Designing a minibinder against a Staphylococcus DHHA1 domain-containing protein

Target sequence: MTDVEEEAAFLAEQVEHFNRERKDIVATITEEAMAMAETKVKKGDLFLLLAKENWHEGVLGIVASKIVETFALPTLILNIDREQNHAKGSARSIDQVSMFEILSAHQELTR

Starting binder sequence: MSNAIEELIEKAKKKLKKKGIDVKIKASIDEDGKAHVDIEVNVTNKNGDEDDFIYIIIIIAIIAMAIMMEIKEEKKKKKKKKKKNH

Folding the sequences together gives this model.
Amino acid sequence: MTDVEEEAAFLAEQVEHFNRERKDIVATITEEAMAMAETKVKKGDLFLLLAKENWHEGVLGIVASKIVETFALPTLILNIDREQNHAKGSARSIDQVSMFEILSAHQELTR
Amino acid sequence: MSNAIEELIEKAKKKLKKKGIDVKIKASIDEDGKAHVDIEVNVTNKNGDEDDFIYIIIIIAIIAMAIMMEIKEEKKKKKKKKKKNH
């Protein structure tokens, strides 16, 4: 029983390590995307197109969702590979609210 | 309706393919009703430069926006049908 508990604790630690690495990749890309999004929102953009090279394509959907949660604007996140002339990305919409209604609510409500 | 936007998207994809630009699109709606659109673009014509690639990115953004707007309109219509049936 003690050996099984020690093995379970070790395996849980290994899973936590891999999960932390994935979270670090998402966090890094999200920080970059957040900075880009903030600049575009200050310019008055109503659709966020965030494109960069060397973004991990496997996490772009998660990042797009985080951007939509923060800025409440439809978001497209793209990884660009100029060497292979390839782009791949993910887009996320906002739920059920027109972009005009969001802007009107934002002007009246300080958030 | 969805057929009109799908026809425009297919015409745009066909026009881009003649220029050596292959576009793959996957669209779905999650359980919360949010549109998920995945887009992949490959350029086989190597005559383009950075300016041409930027135009491709803009076209991808327009296509993604149109798809997300169509998905929201279909969901809105389904909600209206449910209200009428009550």

Every structure and binding effect described here is computed rather than measured.

1. Problem: Could leucine in place of the binder's Val37, glutamine in place of Phe53, arginine in place of Met65 and serine in place of Met68 boost binding? On the target, these residues respectively meet the Ala91 backbone; Ile80, Arg82 and Asn85; Phe47; and Ala91, Arg92 and Ser93. Solution: No, they likely reduce binding greatly, so the starting binder remains the parent sequence. No reliable complex emerges, perhaps because three hydrophobic helix residues turn polar together.

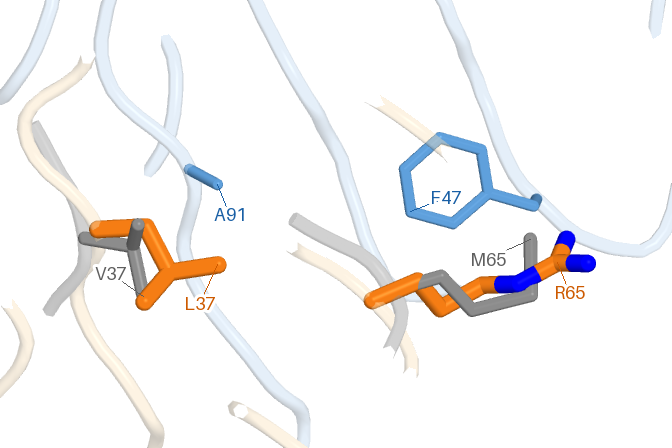
Arginine in place of Met65 and leucine in place of Val37, overlaid on the parent's pose, with old side chains gray, new ones orange, and target Phe47 and Ala91 blue. Dashes in these pictures mark polar contacts in a single prediction; a bond that most other predictions lack is treated as absent in the text.

2. Problem: Is there any binding benefit from tryptophan in place of His36 and serine in place of Lys72? The strand histidine rests against target Arg92, the helix lysine against target Gln96. Solution: No benefit and no harm are predicted, and neither replacement is kept. Both contacts persist, suggesting that neither requires the original side chain.

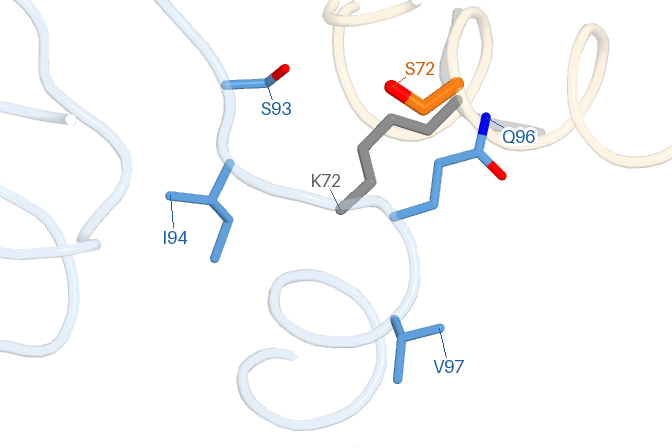
Serine in place of Lys72, with target Ser93, Ile94, Gln96 and Val97.

3. Problem: How do asparagine in place of His36 and glutamate in place of Lys77 change affinity? His36 touches target Arg92, while Lys77, in the helix, has no lasting target partner. Solution: They probably leave it unchanged, and the parent sequence stays. Asn36 adds a hydrogen bond to target Arg92, which may merely replace one to water. Glu77 stays out of contact.

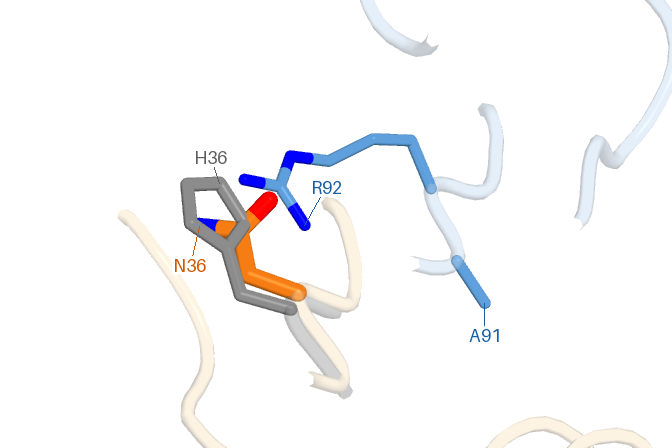
Asparagine in place of His36, with target Ala91 and Arg92.

4. Problem: Is the design with valine in place of Ile39 and tryptophan in place of Phe53 a stronger binder? Ile39 pairs backbones with target Gly89, and Phe53 lies against target Ile80, Arg82 and Asn85. Solution: Yes, it is predicted to be stronger and becomes the parent sequence. Val39 preserves the pairing, while Trp53 additionally reaches target His86 and Ala87. The larger ring plausibly buries more surface, though neither replacement is tested alone.

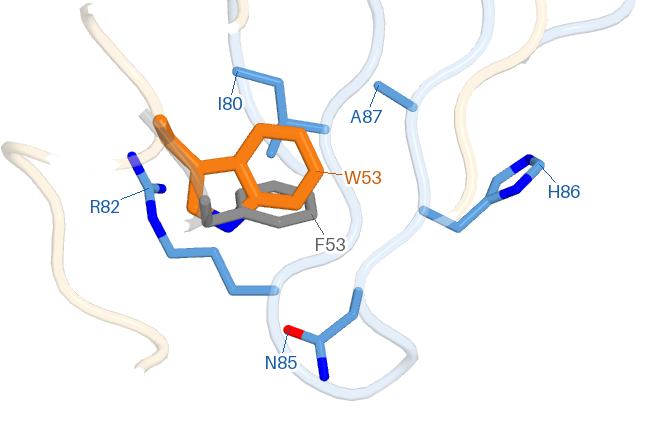
Tryptophan in place of Phe53, with target Ile80, Arg82, Asn85, His86 and Ala87.

5. Problem: Could phenylalanine in place of Met69, a helix residue touching target Met99, boost binding? Solution: No, binding likely stays level, and methionine is retained. Phe69 finds no stable partner, so the lost contact may be worth little.

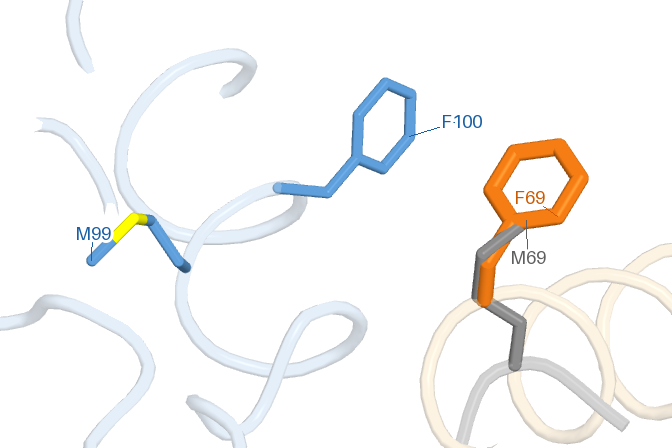
Phenylalanine in place of Met69, with target Met99 and Phe100.

6. Problem: Is there any benefit from valine in place of Ile57, which sits in the helix against target Leu49, Ala51, Leu78 and Ile80? Solution: Neither benefit nor harm is expected, and isoleucine stays. Val57 loses only target Ala51, and apparently still covers enough of this hydrophobic patch.

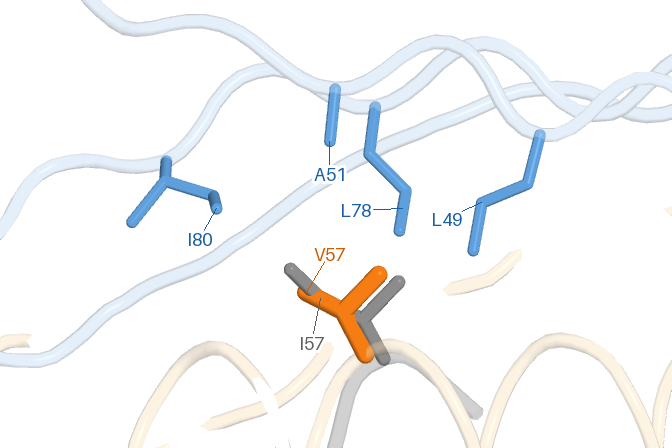
Valine in place of Ile57, with target Leu49, Ala51, Leu78 and Ile80.

7. Problem: How does affinity change with tyrosine in place of Gly33, aspartate in place of Val39, glutamine in place of Lys46 and glutamine in place of Trp53? Gly33 and Lys46 graze target Asp95 and Asn85 respectively, Val39 pairs with target Gly89, and Trp53 covers the patch around target Ile80. Solution: It probably falls sharply, and the design is dropped. No dependable binding arrangement is found. Losing the large ring and charging the paired strand are both plausible causes.

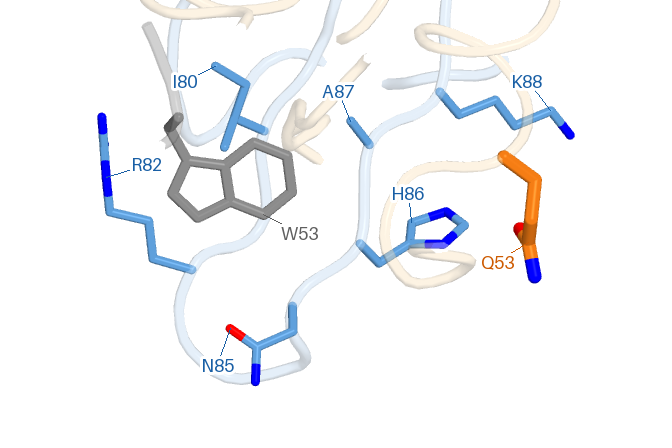
Glutamine in place of Trp53, overlaid on the parent's pose, with target Ile80, Arg82 and Asn85 through Lys88.

8. Problem: Is the binder stronger with lysine in place of Gly33, asparagine in place of Val41, tyrosine in place of Asn42 and tyrosine in place of Met65? On the target, Gly33 brushes Asp95, Val41 hydrogen-bonds through its backbone to His86 and Ala87, Asn42 bonds to His86, and Met65 meets Phe47. Solution: No, it is predicted to be far weaker and is discarded. Its placement is too uncertain to show why, though asparagine may support the strand less well than valine.

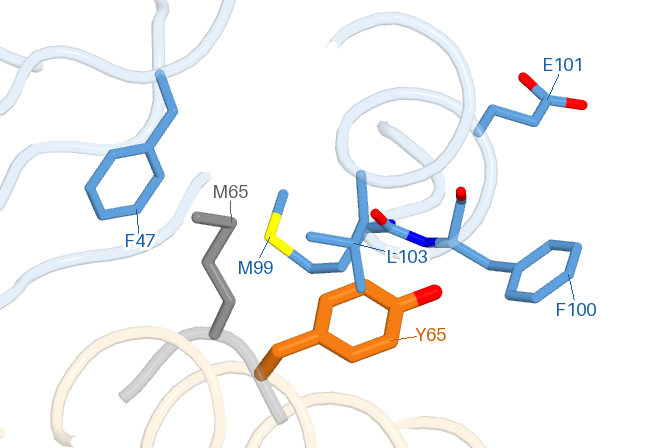
Tyrosine in place of Met65, overlaid on the parent's pose, with target Phe47, Met99, Phe100 and Leu103.

9. Problem: Could proline in place of Gly48, a loop residue that skims target Arg82, boost binding? Solution: Yes, it likely does, and it joins the parent sequence. Pro48 settles against target Asn85. Its ring offers contact surface and may stiffen the loop, lowering the cost of ordering it.

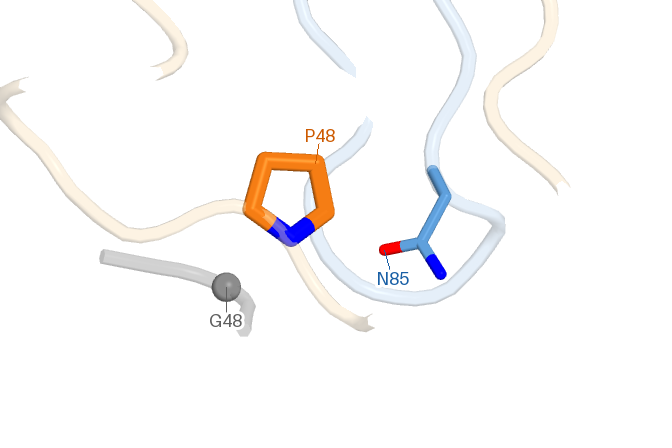
Proline in place of Gly48, with target Asn85.

10. Problem: Is there any benefit from phenylalanine in place of His36, which leans on target Arg92? Solution: No gain or loss is predicted, so histidine stays. Phe36 keeps that contact, again suggesting a tolerant position. Elsewhere, new contacts with target Ser90, Pro74 and Leu109 may offset lost hydrogen bonds to target Ser93 and a lost salt bridge to target Arg92.

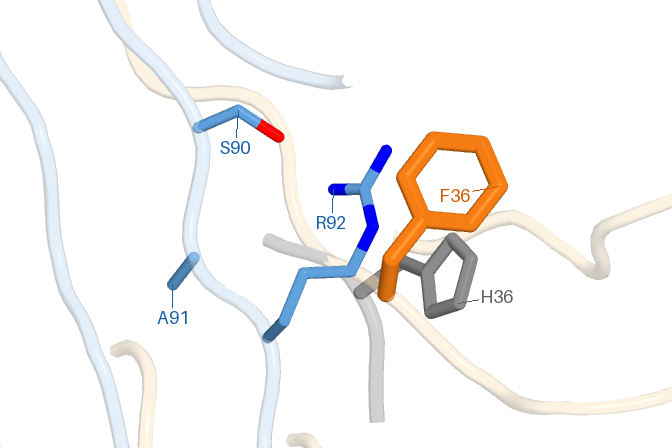
Phenylalanine in place of His36, with target Ser90, Ala91 and Arg92.

11. Problem: How do lysine in place of Glu50 and glutamate in place of Lys72 change affinity? Glu50, in the helix, just reaches target Arg82. Lys72 now hydrogen-bonds to target Ser93 and Ile94 and touches target Asp95. Solution: They probably leave it unchanged, and neither is adopted. Glu72 bonds to target Ser93 and meets target Gln96, while Trp53 slips off target Arg82. Neither original charge appears essential.

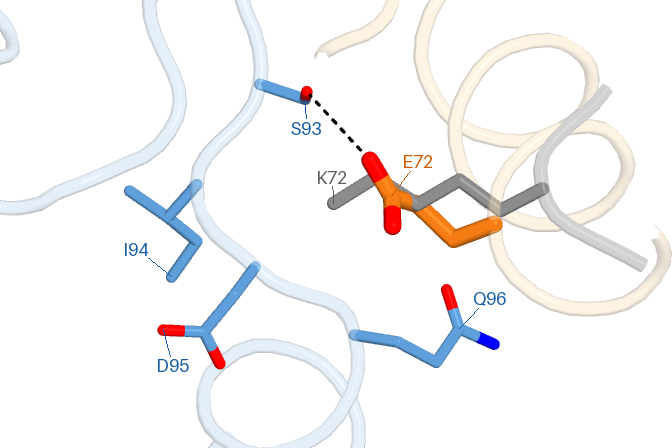
Glutamate in place of Lys72, with target Ser93 through Gln96.

12. Problem: Is the design with phenylalanine in place of Ile60 and tyrosine in place of Lys72 a stronger binder? From the helix, Ile60 grazes target Leu76, and Lys72 engages target Ser93 through Asp95. Solution: No, it is computed to be much weaker and is set aside. Phe60 contacts target Leu76, Leu78, Lys88 and Gly89, and Tyr72 moves to target Phe100 and Leu103. Glu40 loses target Lys88 and Asn47 its bond to target Asn85, so the added bulk may disturb the fit.

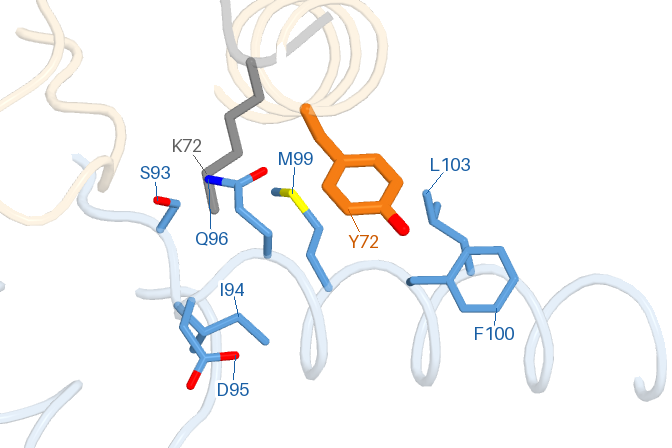
Tyrosine in place of Lys72, with target Ser93 through Gln96, Phe100 and Leu103.

13. Problem: Could proline in place of Ala27, glutamate in place of Asp38, valine in place of Ala64 and alanine in place of Lys72 boost binding? Ala27, in the first strand, has no steady target partner. Asp38 bonds to target Ser90 and Arg92, Ala64 brushes target Ala91, and Lys72 engages target Ser93 through Asp95. Solution: Yes, they likely do, and all four enter the parent sequence. Glu38 keeps the hydrogen bond and salt bridge while nestling against target Ser90, and Val64 reaches target Phe47. Pro27 stays out of contact, Ala72 only grazes target Met99, and Ile57 loses target Ile80. Better packing may explain the gain, but no single replacement can be credited.

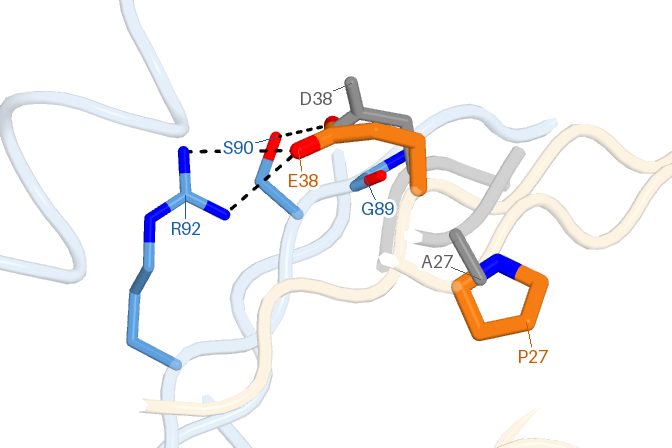
Glutamate in place of Asp38 and proline in place of Ala27, with target Gly89, Ser90 and Arg92.

14. Problem: Is there any benefit from phenylalanine in place of Ala35, glutamine in place of Val37, lysine in place of Ala61 and arginine in place of Glu73? Ala35 and Val37 pair with target Ser93 and Ala91 respectively, Ala61 meets target Leu49, and Glu73 skims target Phe100. Solution: None. The set is a large predicted liability and is rejected. Gln37 stays paired and Arg73 rests on target Phe100, but Phe35 loses its backbone bonds and Lys61 lies against hydrophobic target Phe47 and Leu49. A frayed strand and a poorly solvated charge could both contribute.

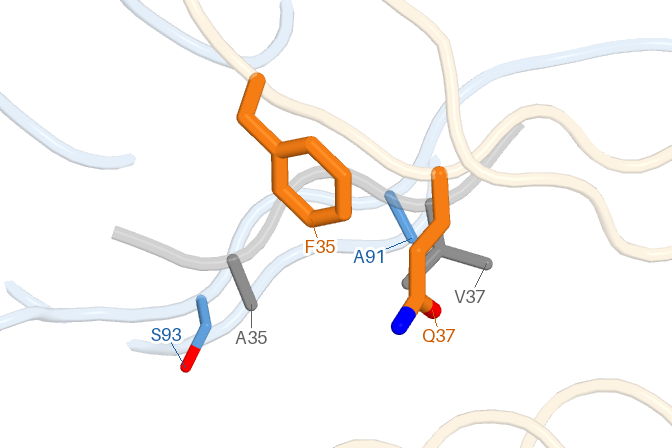
Glutamine in place of Val37 and phenylalanine in place of Ala35, with target Ala91 and Ser93.

15. Problem: How do threonine in place of Val41 and aspartate in place of Glu50 change affinity? The Val41 backbone bonds to target His86 and Ala87, and Glu50 lightly touches target Arg82. Solution: They probably leave it unchanged, and the parent sequence stands. Thr41 adds a hydrogen bond to target Ala87 and Asp50 a salt bridge to target Arg82, while Val64 loses target Phe47. The polar gains may only repay the cost of shedding water.

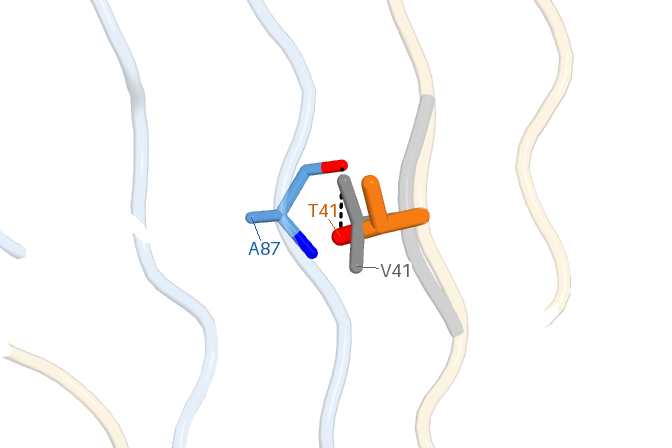
Threonine in place of Val41, with target Ala87.

16. Problem: Is the binder stronger with glutamine in place of Ala35, methionine in place of Glu40, valine in place of Pro48 and leucine in place of Ile60? Their respective target partners are Ser93; His86 and Lys88; Asn85; and, faintly, Leu76. Solution: No, it is predicted to be far weaker and is not kept. Leu60 reaches target Leu78, but Gln35 touches target Ser93 without backbone bonds, Met40 loses target His86, and Val48 and Asn47 release target Asn85. Both ends of the paired strand may loosen.

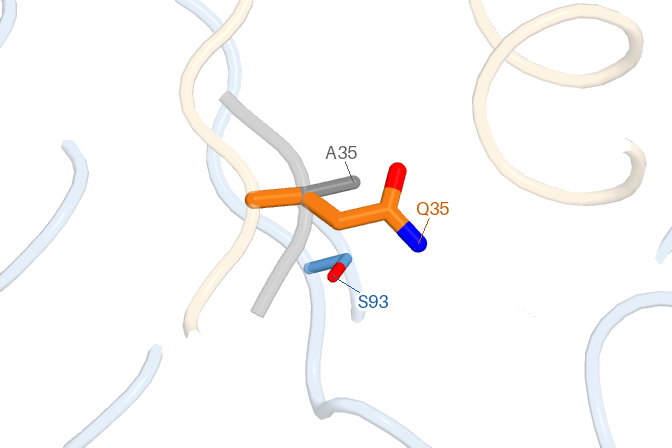
Glutamine in place of Ala35, with target Ser93.

Design 13 is the best overall, with far better predicted binding than the start: MSNAIEELIEKAKKKLKKKGIDVKIKPSIDEDGKAHVEVEVNVTNKNPDEDDWIYIIIIIAIIVMAIMMEIAEEKKKKKKKKKKNH

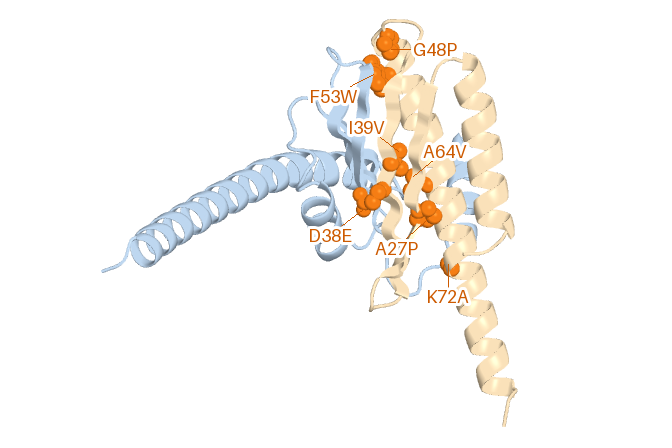
The final complex, with the target pale blue, the binder pale orange and side chains that differ from the start as orange spheres.

The predictions favor a binder strand whose positions 35, 37, 39, 41 and 43 pair backbones with the target from Ser93 to Asn85. Alanine suits 35 and valine the rest, with threonine tolerated at 41. An acidic residue at 38 engages target Ser90 and Arg92, and proline at loop position 48 meets target Asn85.

Along the helix, they favor a large aromatic at 53, a branched hydrophobic residue at 57, alanine at 61, and nonpolar side chains at 64, 65 and 68, together covering target Phe47, Leu49, Leu78, Ile80 and Ala91. Binder positions 36 and 72 accept varied replacements, and extra polar bonds need not help. Judging from combined replacements, the predictions disfavor bulk at 35 or 60, charge at 39 or 61, and polar residues on the helix's hydrophobic face.